Changes to a minibinder against an Enterococcus HTH merR-type domain-containing protein

The target was an Enterococcus HTH merR-type domain-containing protein, or possibly one domain of it: MYDYKDVINELNYIISLKTLKTWASKIEKLTDTKFERRHAKNRNGRNYSYKVFSYSHIEQFKQLVRLRSERIPLDEAIYDIFMSDEGKKNKATISITKKDFEENQATVKELIKLVRNVLSDNADIKKRLKILEIEKARDEV

The starting design was a 75-residue minibinder: GPPAYEVTVSDADLRLNISRAESVAEQIIGIQRQDPDIFAERNARETERLLGEAEVILQAIFLMLPAKRILRARQ

The site on the target spanned a short strand, Ala92 to Ser95, its flanking loops and several helical surfaces. It mixed hydrophobic residues, such as Ile94, Phe101, Val108 and Leu119, with charged ones, such as Lys29, Glu76, Arg116 and Lys130. All structures and effects on binding described here were computed, not measured, and may be mistaken.

Each mutant was made from the current lead and compared with it. The starting design was the first lead, and the model could not place it on the target with confidence.

The first mutant changed binder Leu51 to Val, in the second helix, where the leucine had no dependable contacts. It scored below the starting design and was set aside. Its placement was also uncertain. Valine suits helices less well than leucine, which may have contributed.

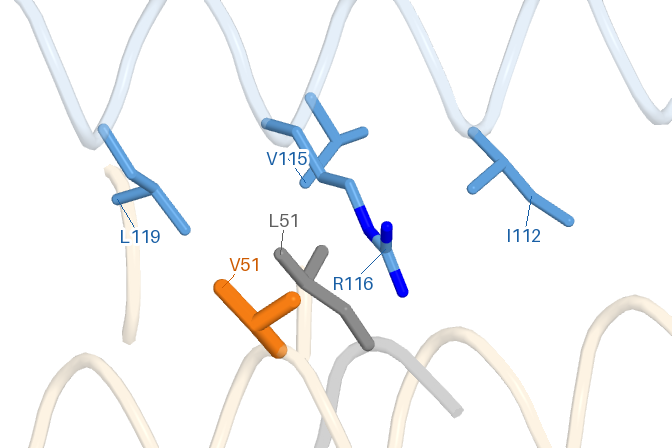
Binder Leu51 to Val, with the old side chain in gray, the new one in orange, and target Ile112, Val115, Arg116 and Leu119 in blue. Throughout, dashed lines are the polar contacts of just the one model drawn; the text follows the consensus of the predictions, so the two can differ.

Two binder changes came together next, Val7 to Glu in the strand and Asp13 to Leu in the first helix. Neither old residue had an established partner. The pair was predicted to impair binding and was dropped. No reliable complex emerged, and the two effects could not be separated.

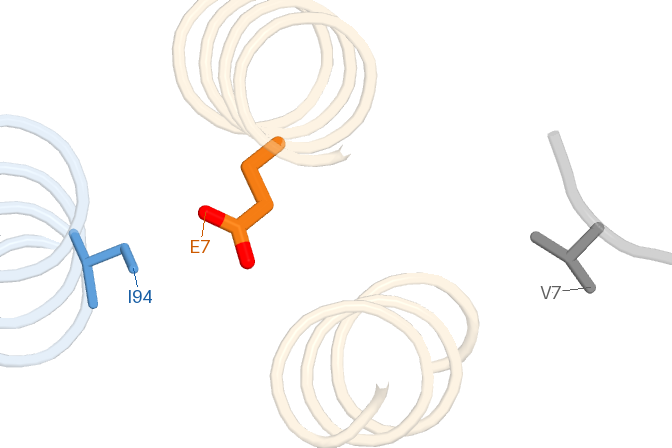
Binder Val7 to Glu near target Ile94, with the old binder overlaid on the new pose.

Binder Val7 to Glu was then made alone, again with the valine's contacts unknown. By the model, this mutant was less likely to bind, so the glutamate was unfavorable even without the change at position 13. The binding mode stayed unresolved, though losing a hydrophobic residue well suited to strands was a plausible cost.

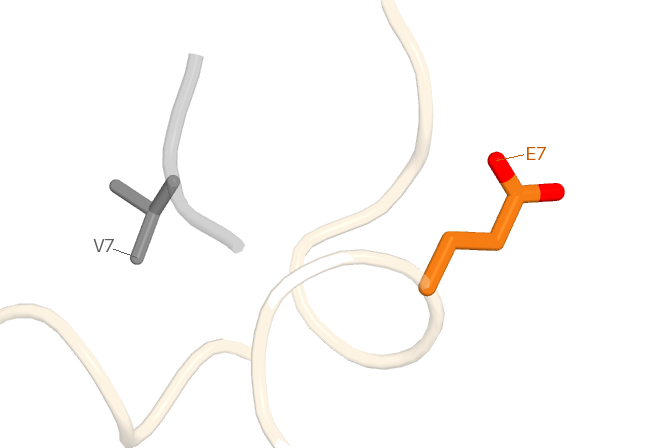
Binder Val7 to Glu, with the old binder overlaid on the new pose and no target residue close enough to draw.

Another mutant combined Arg33 to Glu in the binder's first helix with Glu48 to Trp in its second. What the original side chains touched was unclear. It scored below the current lead. With no trustworthy placement, neither the charge reversal nor the bulky ring could be singled out.

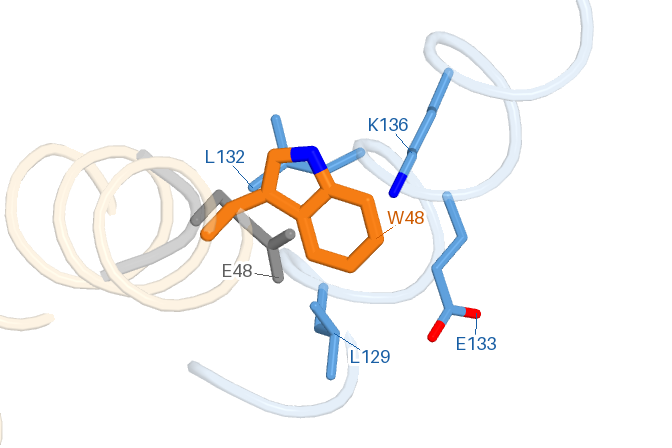
Binder Glu48 to Trp with target Leu129, Leu132, Glu133 and Lys136, the old binder superimposed on the new pose.

Binder Ala67, a second-helix residue with no assignable contacts, was changed to Gly. The result was expected to be a weaker binder. Its position on the target remained doubtful, but glycine's flexibility could have loosened the helix.

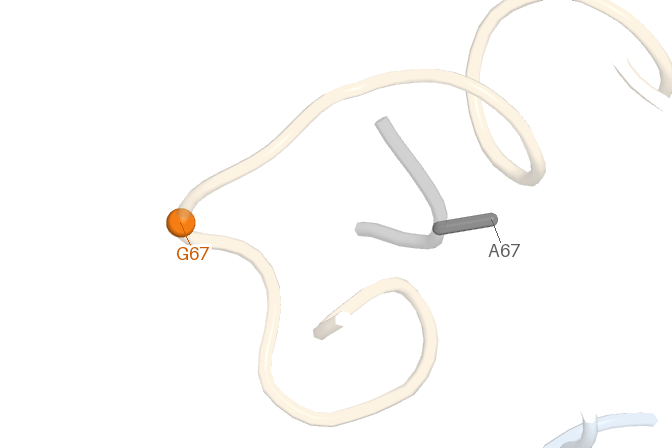
Binder Ala67 to Gly, overlaid in the new pose, with no target residue in drawing range.

Glu48 to Gln removed a charge from the binder's second helix while preserving the side chain's size. The glutamate had no defined partner at this stage. The change was predicted to impair binding. That suggested a use for the negative charge, although no credible contacts were available to show it.

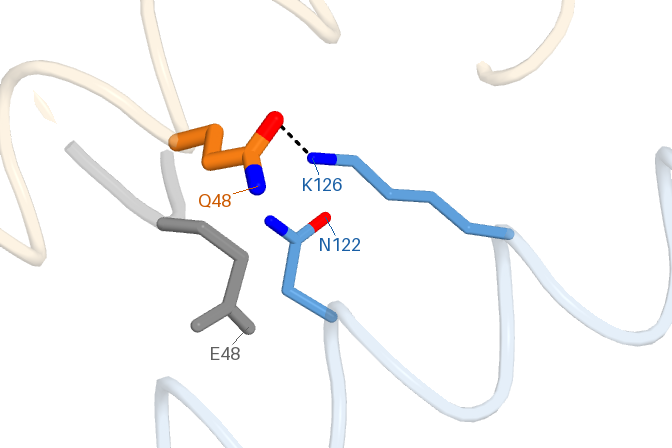
Binder Glu48 to Gln beside target Asn122 and Lys126, overlaid in the new pose.

In the same helix, binder Phe62 to His replaced a hydrophobic ring, whose contacts were undetermined, with a smaller, polar one. The mutant scored below the current lead. It did not dock convincingly, so lost hydrophobic packing was only a possible explanation.

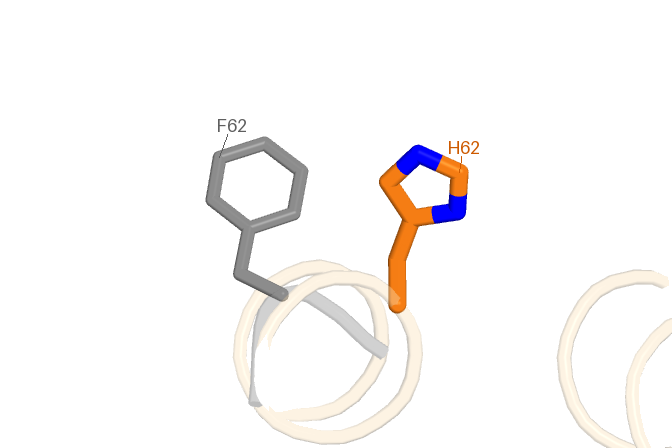
Binder Phe62 to His, overlaid in the new pose, with no target residue near enough to show.

Binder Leu71 to Ala trimmed a side chain late in the second helix, also without known contacts. Predicted binding was about the same, and the leucine was kept. The complex was still uncertain, and nothing indicated that this design depended on the larger side chain.

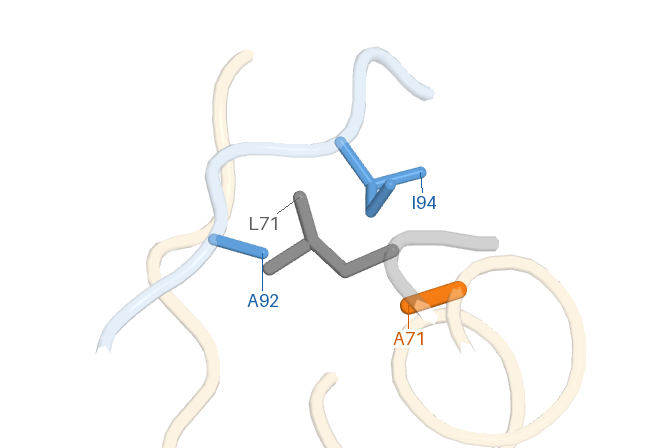
Binder Leu71 to Ala near target Ala92 and Ile94.

Tyr5, in the loop near the binder's N-terminus, had no firm contacts either and was changed to His. The model rated this mutant less likely to bind. The smaller ring may have offered less packing surface, but there was no reliable structure to check this against.

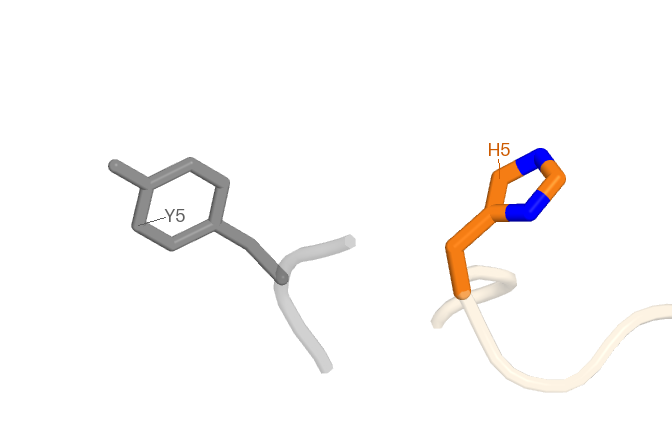
Binder Tyr5 to His, overlaid in the new pose, without any target residue close by.

Leu71 to Val and Arg74 to Phe were made together at the end of the binder's second helix, where no partners had been identified. The double mutant was expected to bind more weakly. Its placement was unsettled, leaving both the cause and the responsible change unknown.

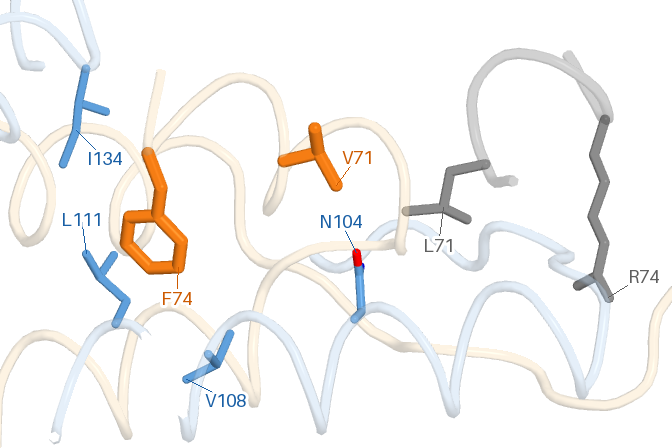
Binder Leu71 to Val and Arg74 to Phe with target Asn104, Val108, Leu111 and Ile134, overlaid in the new pose.

Binder Glu55 to Arg reversed the charge of a second-helix residue whose contacts were unresolved. It scored below the current lead. Added positive charge might have suited the lysine-rich target poorly, though no dependable interface supported that reading.

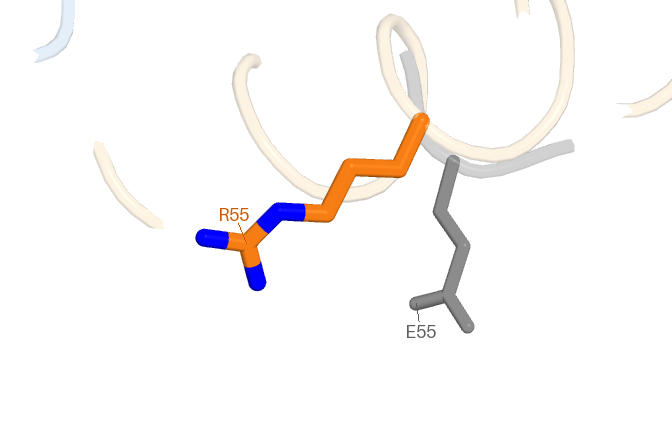
Binder Glu55 to Arg, overlaid in the new pose, with no target residue near enough to draw.

Gln59 to Val and Leu63 to Gln shifted the polar and hydrophobic pattern of the binder's second helix. Neither original residue had a clear partner. Together they were predicted to impair binding. The model again found no convincing arrangement, and the loss could not be assigned to either change.

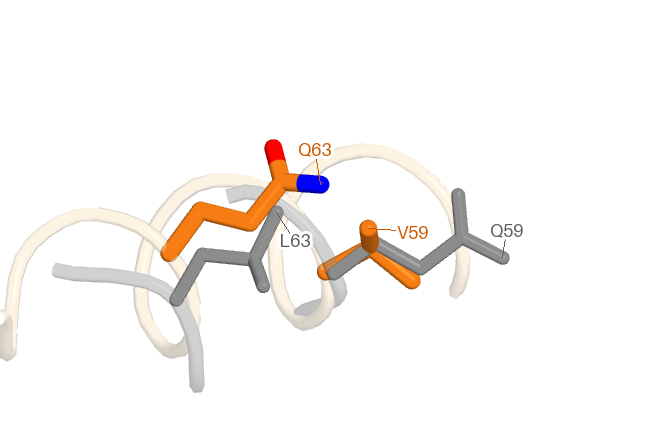
Binder Gln59 to Val and Leu63 to Gln, overlaid in the new pose, with no target residue in range.

Binder Tyr5 to Glu put an acid in place of the loop's aromatic ring, whose partners were still unknown. This mutant scored below the current lead and was not placed reliably. Since histidine had also been unfavorable, the position seemed to prefer tyrosine's larger, more hydrophobic side chain.

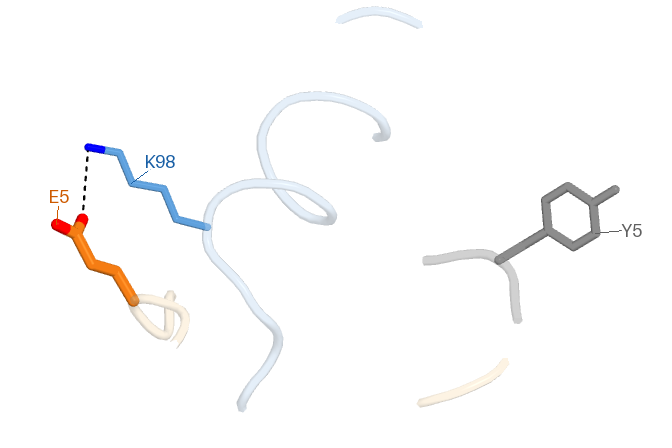
Binder Tyr5 to Glu near target Lys98, overlaid in the new pose.

Binder Gln59 to Asn shortened a second-helix amide with no established contacts by one methylene. The modelled interface improved, and this mutant became the current lead. The binder now had a confident placement, with Asn59 resting against target Val108. The shorter side chain may have let the two helices fit together more easily, although that contact alone did not explain why the whole complex settled. Valine had been tried here only alongside another change, so it offered no clean comparison.

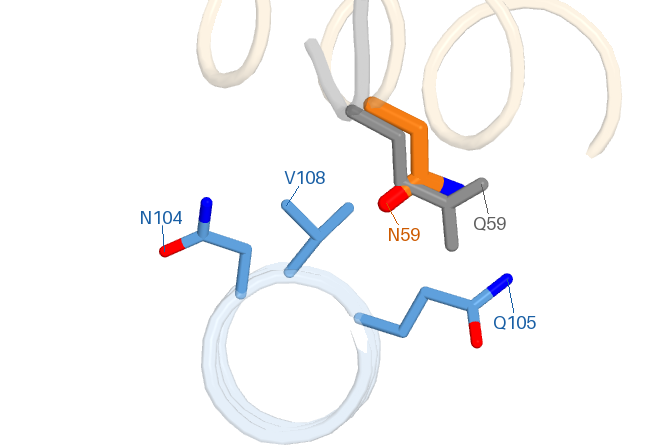
Binder Gln59 to Asn with target Asn104, Gln105 and Val108.

In the new lead, Asp37, in the loop between the binder's helices, formed a salt bridge with target Lys130. It was changed to Asn. The mutant was expected to be a weaker binder and was not kept. Asn37 only grazed target Lys127 and Lys130, while binder Pro36 gained packing against Lys127. The neutral amide could not form the salt bridge, and the proline contact apparently did not make up for it.

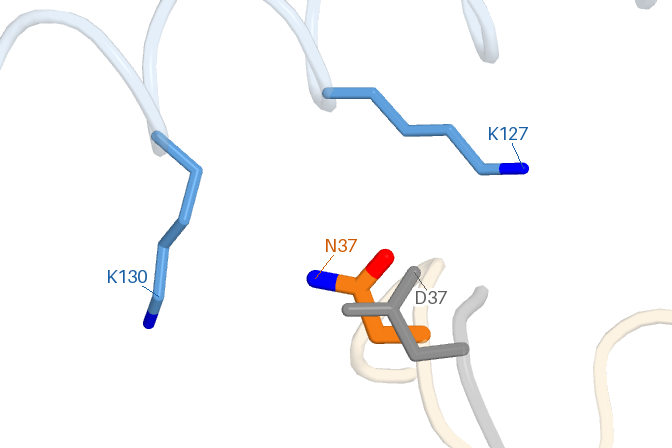
Binder Asp37 to Asn with target Lys127 and Lys130.

Binder Pro66 to Leu altered a second-helix residue that had only brushed target Ile94. The change was predicted to improve binding and joined Asn59 in the current lead. Leu66 lay against target Ile96 and Asp100. Elsewhere, binder Asp13 gained a salt bridge with target Lys91, binder Asn59 a backbone hydrogen bond to target Asn104, and binder Leu71 packing against target Ile94. Leucine probably helped both by reaching more hydrophobic surface and by restoring the backbone NH that proline lacks, allowing a more regular helix.

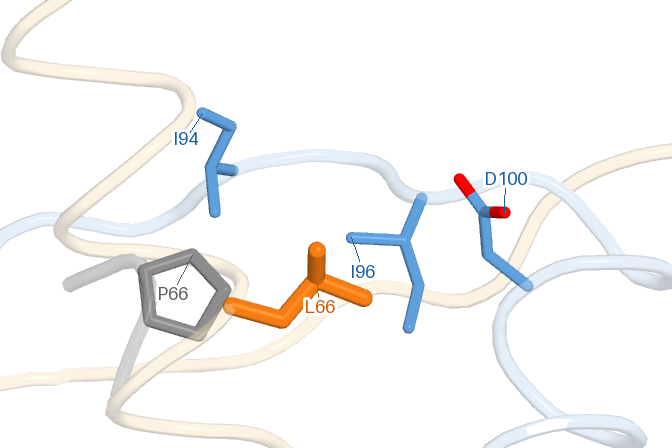
Binder Pro66 to Leu with target Ile94, Ile96 and Asp100.

Thr8, in the binder's strand, leaned on target Lys91 and hydrogen-bonded to target Thr93. It was changed to Gln. The mutant scored about level with the current lead, so threonine stayed. Gln8 made only glancing contact with target Lys91, Ala92 and Thr93. The threonine's contacts therefore seemed dispensable, perhaps because the strands were held together mainly through their backbones.

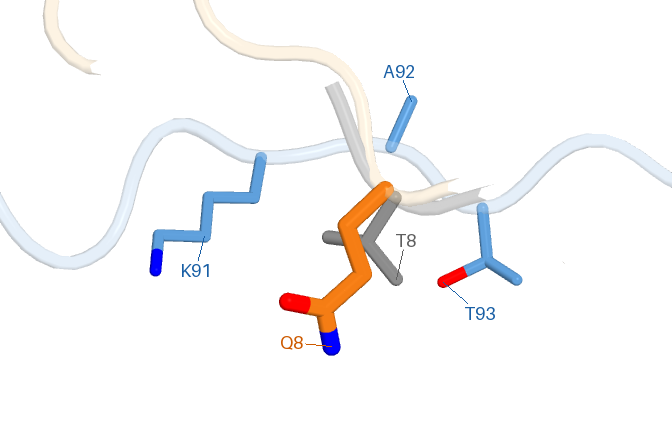
Binder Thr8 to Gln with target Lys91, Ala92 and Thr93.

Ser10 to Thr, in the loop after the binder's strand, was paired with Glu22 to Ile in its first helix. Ser10 had sat against target Lys91, and Glu22 had formed a salt bridge with target Lys29. The modelled interface deteriorated, and both changes were dropped. Thr10 still touched Lys91, but Ile22 had no consistent target contact. The salt bridge from binder Asp13 to target Lys91 and the hydrogen bond from binder Ser19 to target Asp75 also disappeared. Losing these polar contacts along the first helix was the likely cost, though neither change was tested alone.

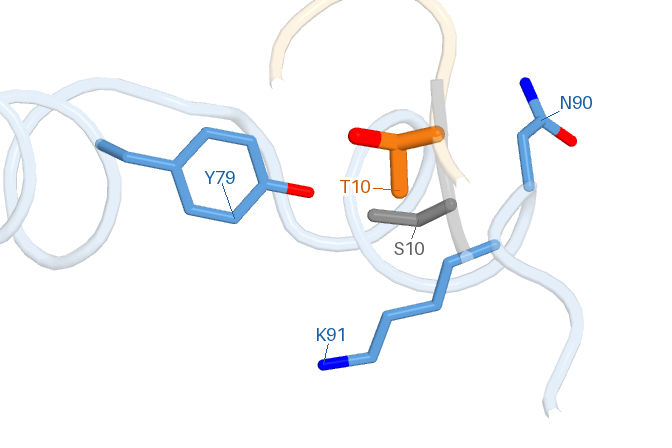
Binder Ser10 to Thr with target Tyr79, Asn90 and Lys91.

Val9 to Phe, in the binder's strand, was paired with Arg20 to Met in its first helix. Val9 had shared a backbone-to-backbone hydrogen bond with target Ala92, and Arg20 had formed a salt bridge with target Glu76. This mutant scored far above the current lead and replaced it. Phe9 kept the backbone bond and added packing against Ala92, while Met20 lay against Glu76 in place of the salt bridge. The ring may have reinforced the strand pairing, and methionine may have fitted the nonpolar part of the glutamate well. Neither change could be credited separately, and these modest contact differences did not fully explain so large a gain.

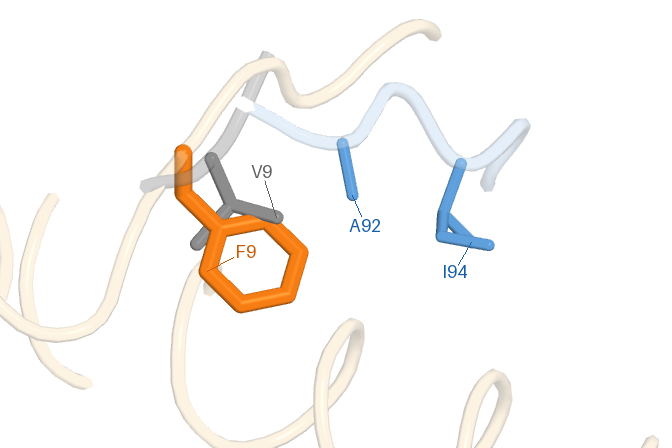
Binder Val9 to Phe with target Ala92 and Ile94.

That mutant was the best design overall, carrying Val9 to Phe, Arg20 to Met, Gln59 to Asn and Pro66 to Leu. By the model, it was far more likely to bind than the starting design, and its interface was predicted with confidence.

Its sequence was: GPPAYEVTFSDADLRLNISMAESVAEQIIGIQRQDPDIFAERNARETERLLGEAEVILNAIFLMLLAKRILRARQ

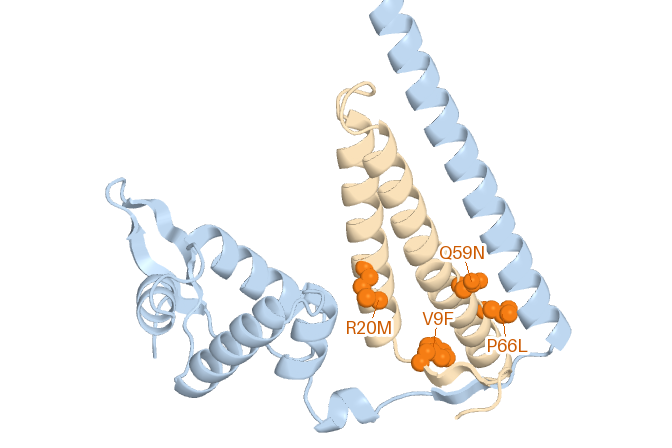
The whole final complex, with the target in pale blue, the binder in pale orange and the side chains that differ from the start as orange spheres.

The predictions favored a binder that paired a strand with the target's own. Binder Tyr5, Val7 and Phe9 made backbone hydrogen bonds with target Ile96, Ile94 and Ala92, respectively. Aromatic or hydrophobic side chains suited these positions, with Tyr5 against target Lys98 and Phe101, Val7 against Ile96 and Phe9 against Ala92. Binder position 8 accepted either threonine or glutamine.

They also favored a largely hydrophobic face on the binder's second helix. Its Leu51 met target Arg116 and Leu119, its Leu58 and Phe62 covered target Val108, and its Leu63 met target Phe101 and Asn104. Further along, binder Leu66 reached target Ile96, and binder Ala67, Ile70 and Leu71 gathered around target Ile94. Within this face, the shorter amide was preferred at position 59.

Acidic binder residues matched the target's positive charges in the model: Asp13 with Lys91, Glu22 with Lys29, Asp35 and Asp37 with Lys130, and Glu48 with Arg116. The binder's first helix added packing through Leu16, Met20 and Ile28 and hydrogen bonds through Arg15, Ser19 and Gln32. The salt bridge from binder position 20 was expendable, at least alongside Phe9.

In the binder, the predictions argued against neutralizing Asp37 or Glu48, reversing the charge of Glu55, or making Tyr5, Val7 or Phe62 more polar. They also disfavored poorer helix formers in the second helix, namely valine at 51, proline at 66 and glycine at 67. Most of these were tested before the binder had a reliable placement, so their link to the final contacts remained an inference.